# Editing a Nanobody Against a Bacterial Nucleotidyltransferase

The starting design is a nanobody that sits across helices and loops of its target, a putative bacterial nucleotidyltransferase. The structures are computed, so every effect on binding is a forecast and not a measurement.

Target: MLSKKLQGEIVNRIVDAIHPLKIILFGSYAYGNPAPDSDIDLVVVTETALPKRQTSVALWNLLGSIPLPKDIIVASREEFDFYSQEAGSVMRTANEKGVVIYAR

Starting design: QVQLQESGGGLVQAGGSLRLSCAASGSTSSIVIMGWYRQAPGKEREFVAAITSSGLILYADSVKGRFTISRDNAKNTVYLQMNSLKPEDTAVYYCAVETRSYRSGLYWGQGTQVTVSS

Predicted starting complex, target first:
Amino acid sequence: MLSKKLQGEIVNRIVDAIHPLKIILFGSYAYGNPAPDSDIDLVVVTETALPKRQTSVALWNLLGSIPLPKDIIVASREEFDFYSQEAGSVMRTANEKGVVIYAR
Amino acid sequence: QVQLQESGGGLVQAGGSLRLSCAASGSTSSIVIMGWYRQAPGKEREFVAAITSSGLILYADSVKGRFTISRDNAKNTVYLQMNSLKPEDTAVYYCAVETRSYRSGLYWGQGTQVTVSS
Repeated sequence: MLSKKLQGEIVNRIVDAIHPLKIILFGSYAYGNPAPDSDIDLVVVTETALPKRQTSVALWNLLGSIPLPKDIIVASREEFDFYSQEAGSVMRTANEKGVVIYAR
Repeated sequence: QVQLQESGGGLVQAGGSLRLSCAASGSTSSIVIMGWYRQAPGKEREFVAAITSSGLILYADSVKGRFTISRDNAKNTVYLQMNSLKPEDTAVYYCAVETRSYRSGLYWGQGTQVTVSS
């Protein structure tokens, strides 16, 4: 689990930057045993499609003062809804096992 | 609660420039993202550029270095300066605005045609 303070900092920065619909924490910080080098795994769901690579990099840079590795997946509402039903997808795992740390 | 007025489209020769404008009115203090999308005939609508209230700027790879998005906060207007235009930039360009709303606050303009002749 991330500390509540660190989680709040992550949420505030992402929300202030792009005002997403939802942020989901998944992976070892959500339901596993994180190692010191484990990534903070996030799905950031947006209302409209944004360029995934560029947006992920921008959010990664925005969180750069946080000294943990990060893996940030950006998806539109439509993409998230579609892929969360696909067996074996990261979106389905995040939807089923992840922790919603922000929603509007 | 947000109305969008687009302008600036038209016909231009390849290599030329156009400047699109999108003025927002109504509940503009809640705007968090302003941006541009485009749709060419027979293609899906695609992202072009966006600017957030925090000042984050995003571009599609196909326009980076040629297009510049900017915002005039006093006028609640977003601009798209399009330089070095190519025939493949031909499309209807749509202004889009997201607001910080309890409900979905996504608003679209009516679109403005940009045609780049070879």

Numbering is sequential along each chain, with no antibody scheme applied. The binder's CDR1 rests against target Ile18 and His19, while CDR2 reaches the target helices at Ala17, Gln54 and Ala58. CDR3 and the framework residues Tyr37 and Phe47 cover the target loop from Glu47 to Pro51.

Each variant is built on, and compared with, the best design so far, called the template. Edits always name binder residues.

## Leu56Trp

Leu56, in CDR2, lies against target Ala58. The edit appears detrimental to predicted binding. The variant has no reliable placement on the target, so the cause is unclear. The template stays.

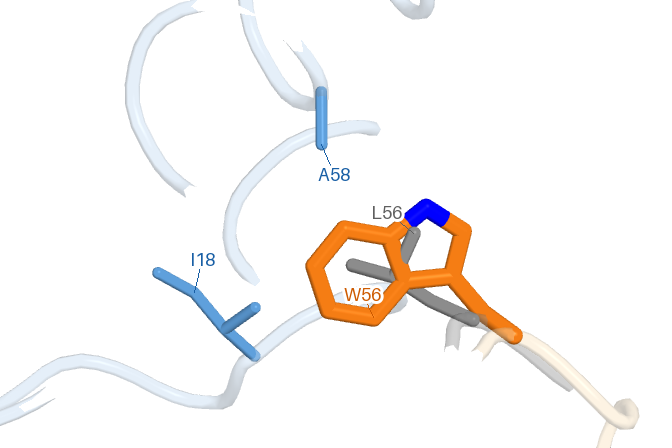
Leu56Trp laid onto the earlier pose near target Ile18 and Ala58, with the old side chain gray, the new one orange and target residues blue. Each close-up shows one of several predicted models, with close polar atoms joined by dashes; the text goes by what most predictions agree on, which may be fewer bonds.

## Thr52Leu and Arg100Leu

Thr52, in CDR2, hydrogen-bonds to the backbone of target Ala17, and Arg100, in CDR3, leans on target His19. The predicted call on this pair: better.

Leu52 settles against target Ile18, and Leu100 against target Arg104. Binder Ser53 gains a hydrogen bond to target His19, and binder Ser54 now rests on target Ala17. Added hydrophobic contact and one less positive charge near the target's arginine may both help, though neither edit is isolated. Both enter the template.

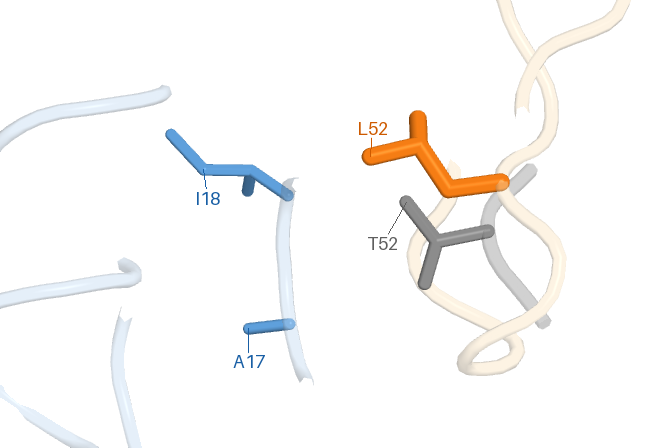
Thr52Leu with target Ala17 and Ile18.

## Ser54Arg

Ser54, in CDR2, touches target Ala17 and hydrogen-bonds to its backbone. If you make this edit, predicted binding drops sharply. No dependable pose emerges, and a long side chain probably cannot reproduce serine's close fit. Serine stays.

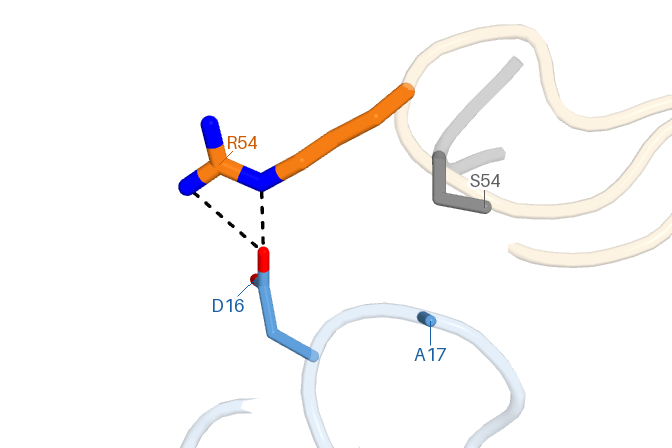
Ser54Arg with target Asp16 and Ala17.

## Glu98Trp

Glu98, in CDR3, lies against the like-charged target Glu47 and forms a salt bridge with target Arg104. Here the edit greatly lowers predicted binding, leaving the pose uncertain. Losing the salt bridge and adding bulk likely outweigh any relief from repulsion. Glutamate stays.

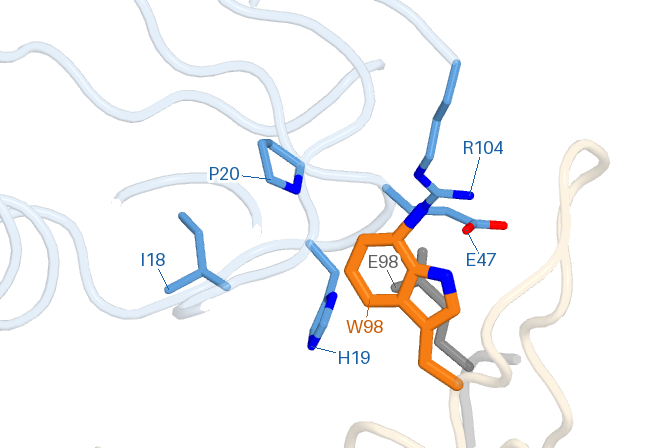
Glu98Trp with target Ile18, His19, Pro20, Glu47 and Arg104.

## Ser54Thr

Ser54 still holds the backbone of target Ala17. This edit appears highly detrimental to predicted binding, and the variant cannot be placed with confidence. Threonine keeps a hydroxyl, so its extra methyl group may be too much for this spot. The edit is dropped.

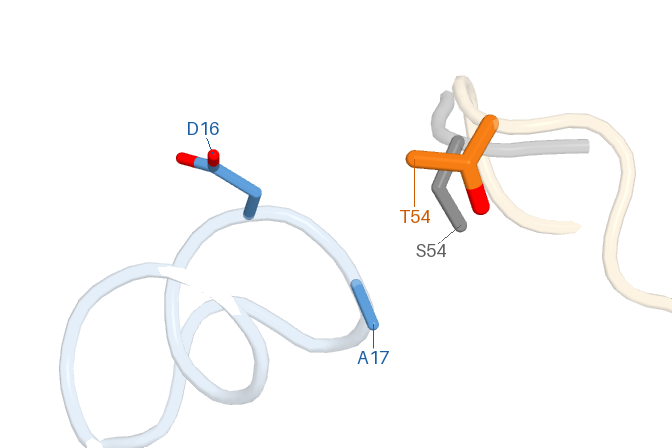
Ser54Thr with target Asp16 and Ala17.

## Leu56Val and Ser104Lys

Leu56 contacts target Ala58, while Ser104, in CDR3, only grazes target Glu47. The predicted call: much worse. The pose is unresolved. Valine may be too short to reach the helix, but the lysine could equally be responsible. Neither is kept.

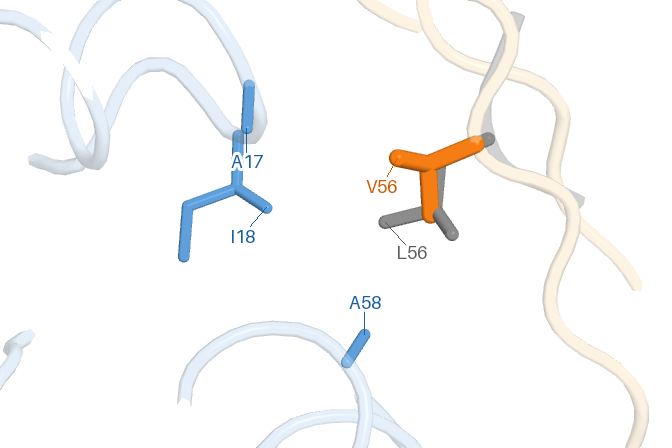
Leu56Val with target Ala17, Ile18 and Ala58.

## Leu56Trp with Leu52 and Leu100 in place

Leu56 still rests on target Ala58, in a template that now carries these two leucines. If you make the edit in this binder, predicted binding goes up.

Trp56 spans target Ala17, Ile18, Ala58, Leu59 and Leu62, a nonpolar patch between helices that suits a broad ring. The same edit hurt the starting design, so its value depends on context. Perhaps neighboring Leu52 helps seat the loop. Trp56 joins the template.

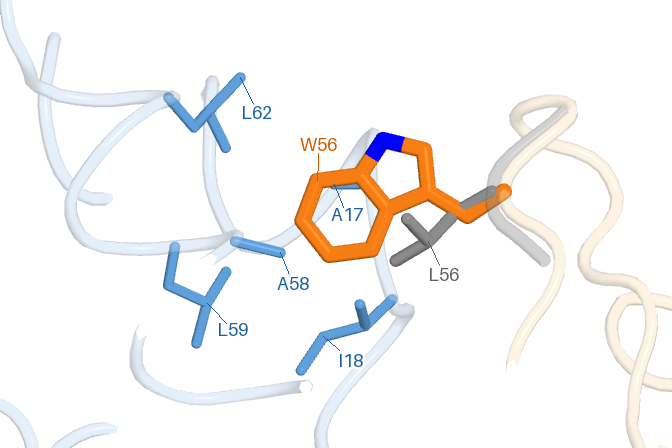
Leu56Trp with target Ala17, Ile18, Ala58, Leu59 and Leu62.

## Ser53Leu

Ser53, in CDR2, hydrogen-bonds to target His19. Here the edit lowers predicted binding steeply, and no trustworthy pose remains. Leucine is larger and has no hydroxyl for that bond, which likely explains the loss. Serine stays.

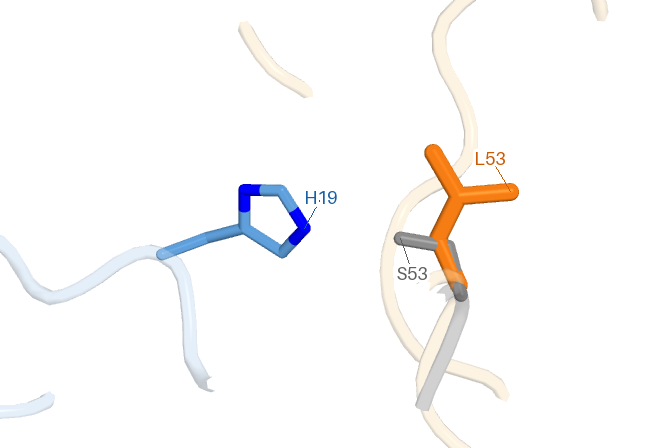
Ser53Leu with target His19.

## Leu52Asp

Leu52 sits against target Ile18. The edit appears strongly detrimental to predicted binding. The placement is uncertain, but burying a carboxylate beside isoleucine would cost it water without supplying a partner. Leucine stays.

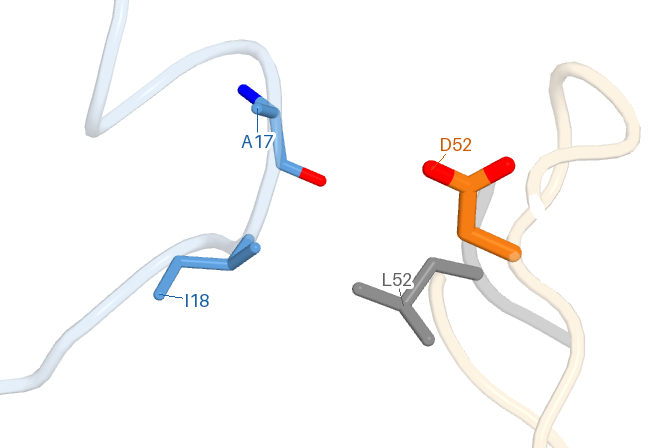
Leu52Asp laid onto the earlier pose near target Ala17 and Ile18.

## Thr28Ile

Thr28, in CDR1, makes no lasting contact with the target. The predicted call: better. Ile28 makes none either, so the contacts do not explain the gain. The edit is carried forward.

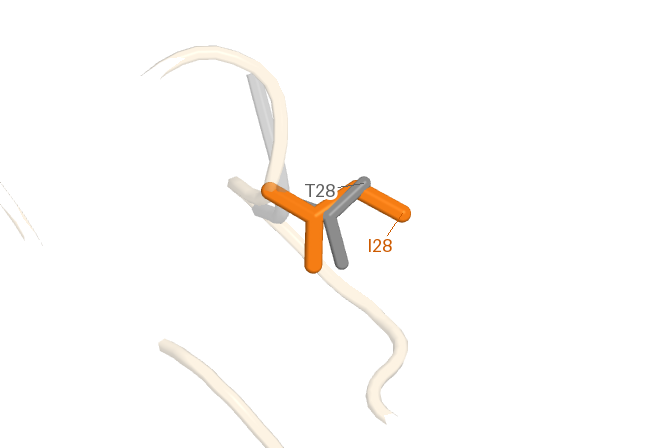
Thr28Ile, with no target residue close enough to draw.

## Leu52His, Ser54Arg and Tyr59Ser

In CDR2, Leu52 contacts target Ile18, Ser54 bonds to target Ala17, and the backbone of Tyr59 hydrogen-bonds to target Gln54. If you make all three edits, predicted binding falls a long way.

No convincing pose is found. Ser54Arg was damaging alone and may suffice here, so the other two cannot be judged. None is kept.

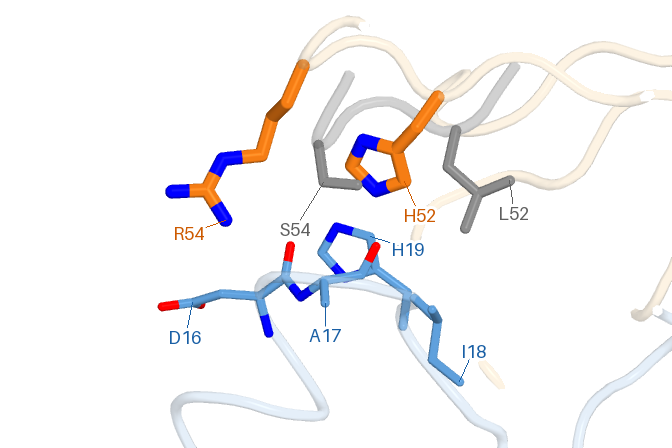
Ser54Arg and Leu52His laid onto the earlier pose near target Asp16, Ala17, Ile18 and His19.

## Leu58Phe

Leu58, in CDR2, touches target Leu50, Pro51 and Gln54. Here the edit raises predicted binding. Phe58 gives up target Leu50, keeps Pro51 and Gln54, and reaches Thr55 and Ala58. Its flat ring probably covers more of the helix face. It enters the template.

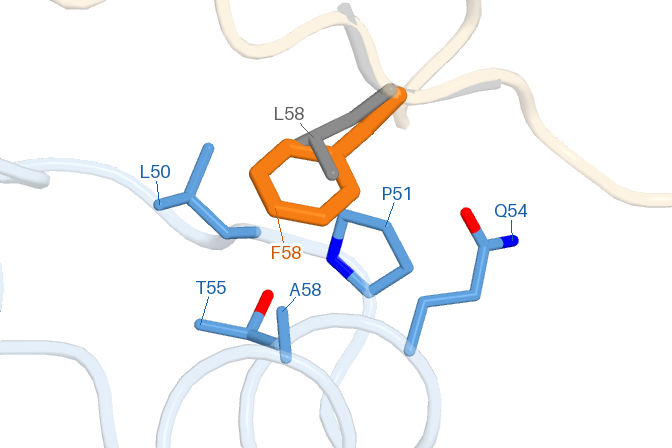
Leu58Phe with target Leu50, Pro51, Gln54, Thr55 and Ala58.

## Ser54Thr and Tyr59Leu

Ser54 bonds to the backbone of target Ala17, and Tyr59 uses its own backbone to bond to target Gln54. The pair appears very detrimental to predicted binding.

Leu59 preserves its backbone bond, while Thr54 touches target Ala17 but loses the hydrogen bond. That fits the earlier result for Ser54Thr alone, although Leu59 may also contribute. The template is unchanged.

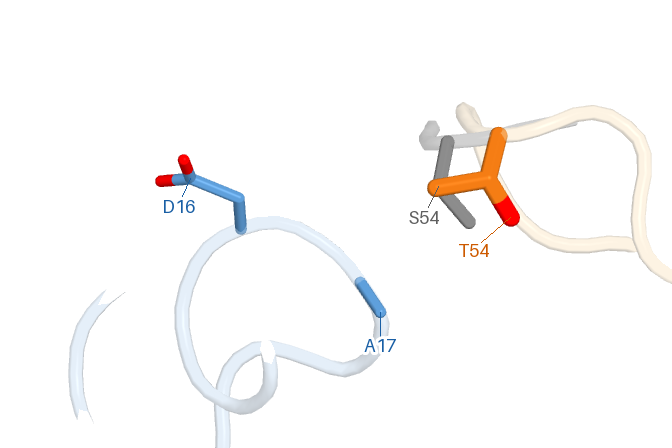
Ser54Thr with target Asp16 and Ala17.

## Ser30Arg

Ser30, in CDR1, has no persistent target contact. The predicted call: no real difference. Arg30 also stays clear of the target, which probably explains the tolerance. The template keeps serine.

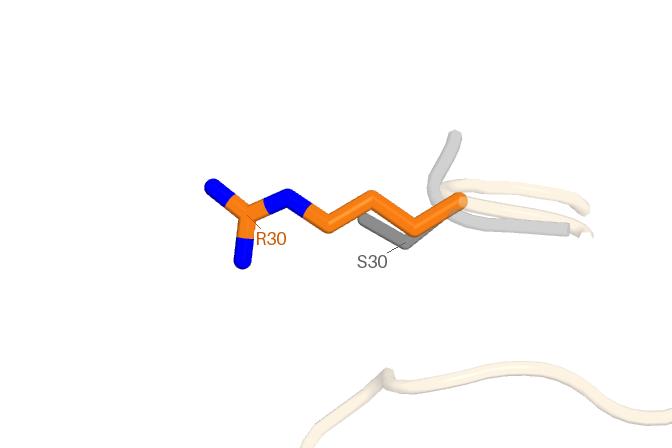
Ser30Arg, with no target residue close enough to draw.

## Tyr102Arg

Tyr102, in CDR3, does not consistently meet the target. If you make this edit, predicted binding stays about where it is. Arg102 just brushes target Arg104, apparently too lightly for the like charges to matter. The edit is not kept.

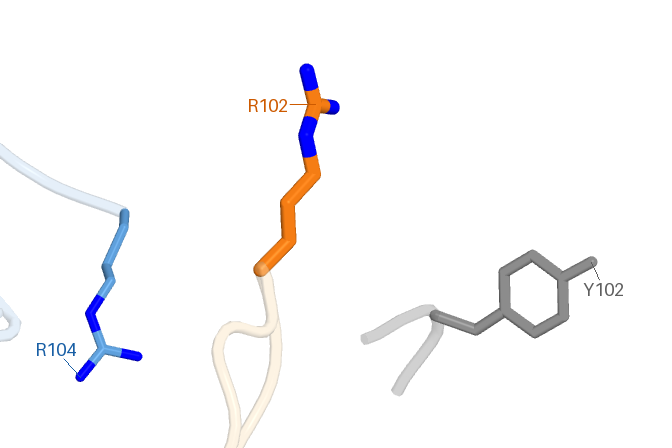
Tyr102Arg near target Arg104, with the old binder laid onto the new pose.

## Leu106Trp

Leu106, in CDR3, lies against target Glu47 and Thr48. Here the edit lowers predicted binding by a wide margin. Trp106 touches the same residues, so the contacts give no clear cause, though the ring may crowd this loop. Leucine stays.

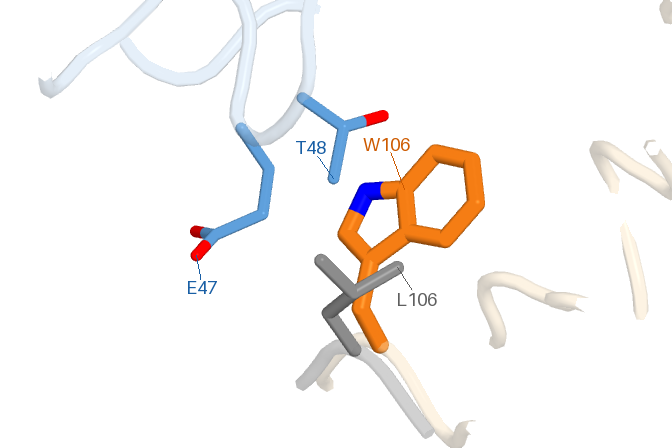
Leu106Trp with target Glu47 and Thr48.

## Met34Trp, Thr99Val and Ser101Gly

Met34 in CDR1, and Thr99 and Ser101 in CDR3, all lack regular target contacts. Together the edits appear beneficial to predicted binding.

The new residues also stay off the target, but their neighbors change. Binder Ile33 now contacts target Thr48, and binder Glu98 replaces Tyr37 as that threonine's hydrogen-bond partner. The charge repulsion between binder Glu98 and target Glu47 disappears. The edits may reshape the loops, but none can be credited alone. All three are kept.

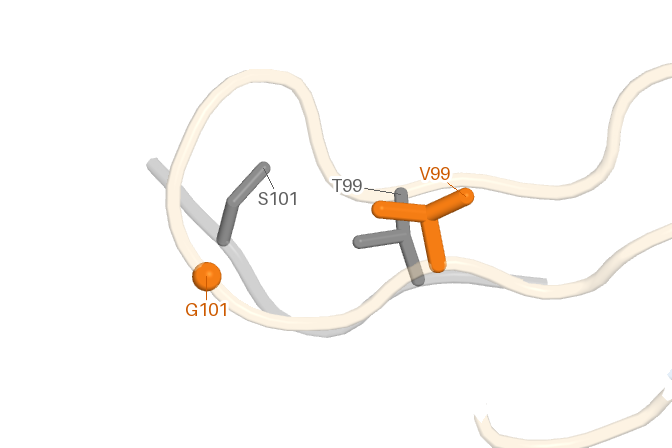
Thr99Val and Ser101Gly, with no target residue close enough to draw.

## The resulting design

The best design carries Thr28Ile, Met34Trp, Thr52Leu, Leu56Trp, Leu58Phe, Thr99Val, Arg100Leu and Ser101Gly. It is predicted to bind far better than the start, with a confidently modeled interface.

Final design: QVQLQESGGGLVQAGGSLRLSCAASGSISSIVIWGWYRQAPGKEREFVAAILSSGWIFYADSVKGRFTISRDNAKNTVYLQMNSLKPEDTAVYYCAVEVLGYRSGLYWGQGTQVTVSS

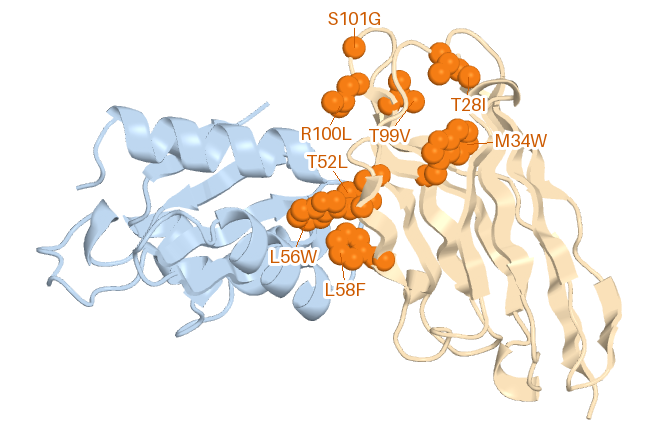
The whole final complex, with the target pale blue, the binder pale orange and side chains that differ from the start as orange spheres.

## What this target wants

The predictions favor a CDR2 that combines nonpolar bulk with small hydrogen-bonding residues. Binder Leu52 covers target Ile18, Trp56 fills the patch between the helices, and Phe58 lies along the target from Pro51 to Ala58. Trp56 is favored only once Leu52 and Leu100 are present. Binder positions 53 and 54 favor serine, for bonds to target His19 and the Ala17 backbone.

In CDR3, the predictions favor Glu98 for target Arg104 and Thr48, with Leu100 against target His19 and Arg104, and Leu106 against target Glu47 and Thr48. Binder Val32, Ile33, Tyr37, Phe47 and the Tyr59 backbone complete the modeled interface, along with a salt bridge from binder Asp61 to target Arg53.

The predictions argue against aspartate at binder position 52, larger side chains at 53 or 54, and tryptophan at 98 or 106. In these models, an aromatic ring pays where the target offers a broad surface, while close polar contacts are best preserved.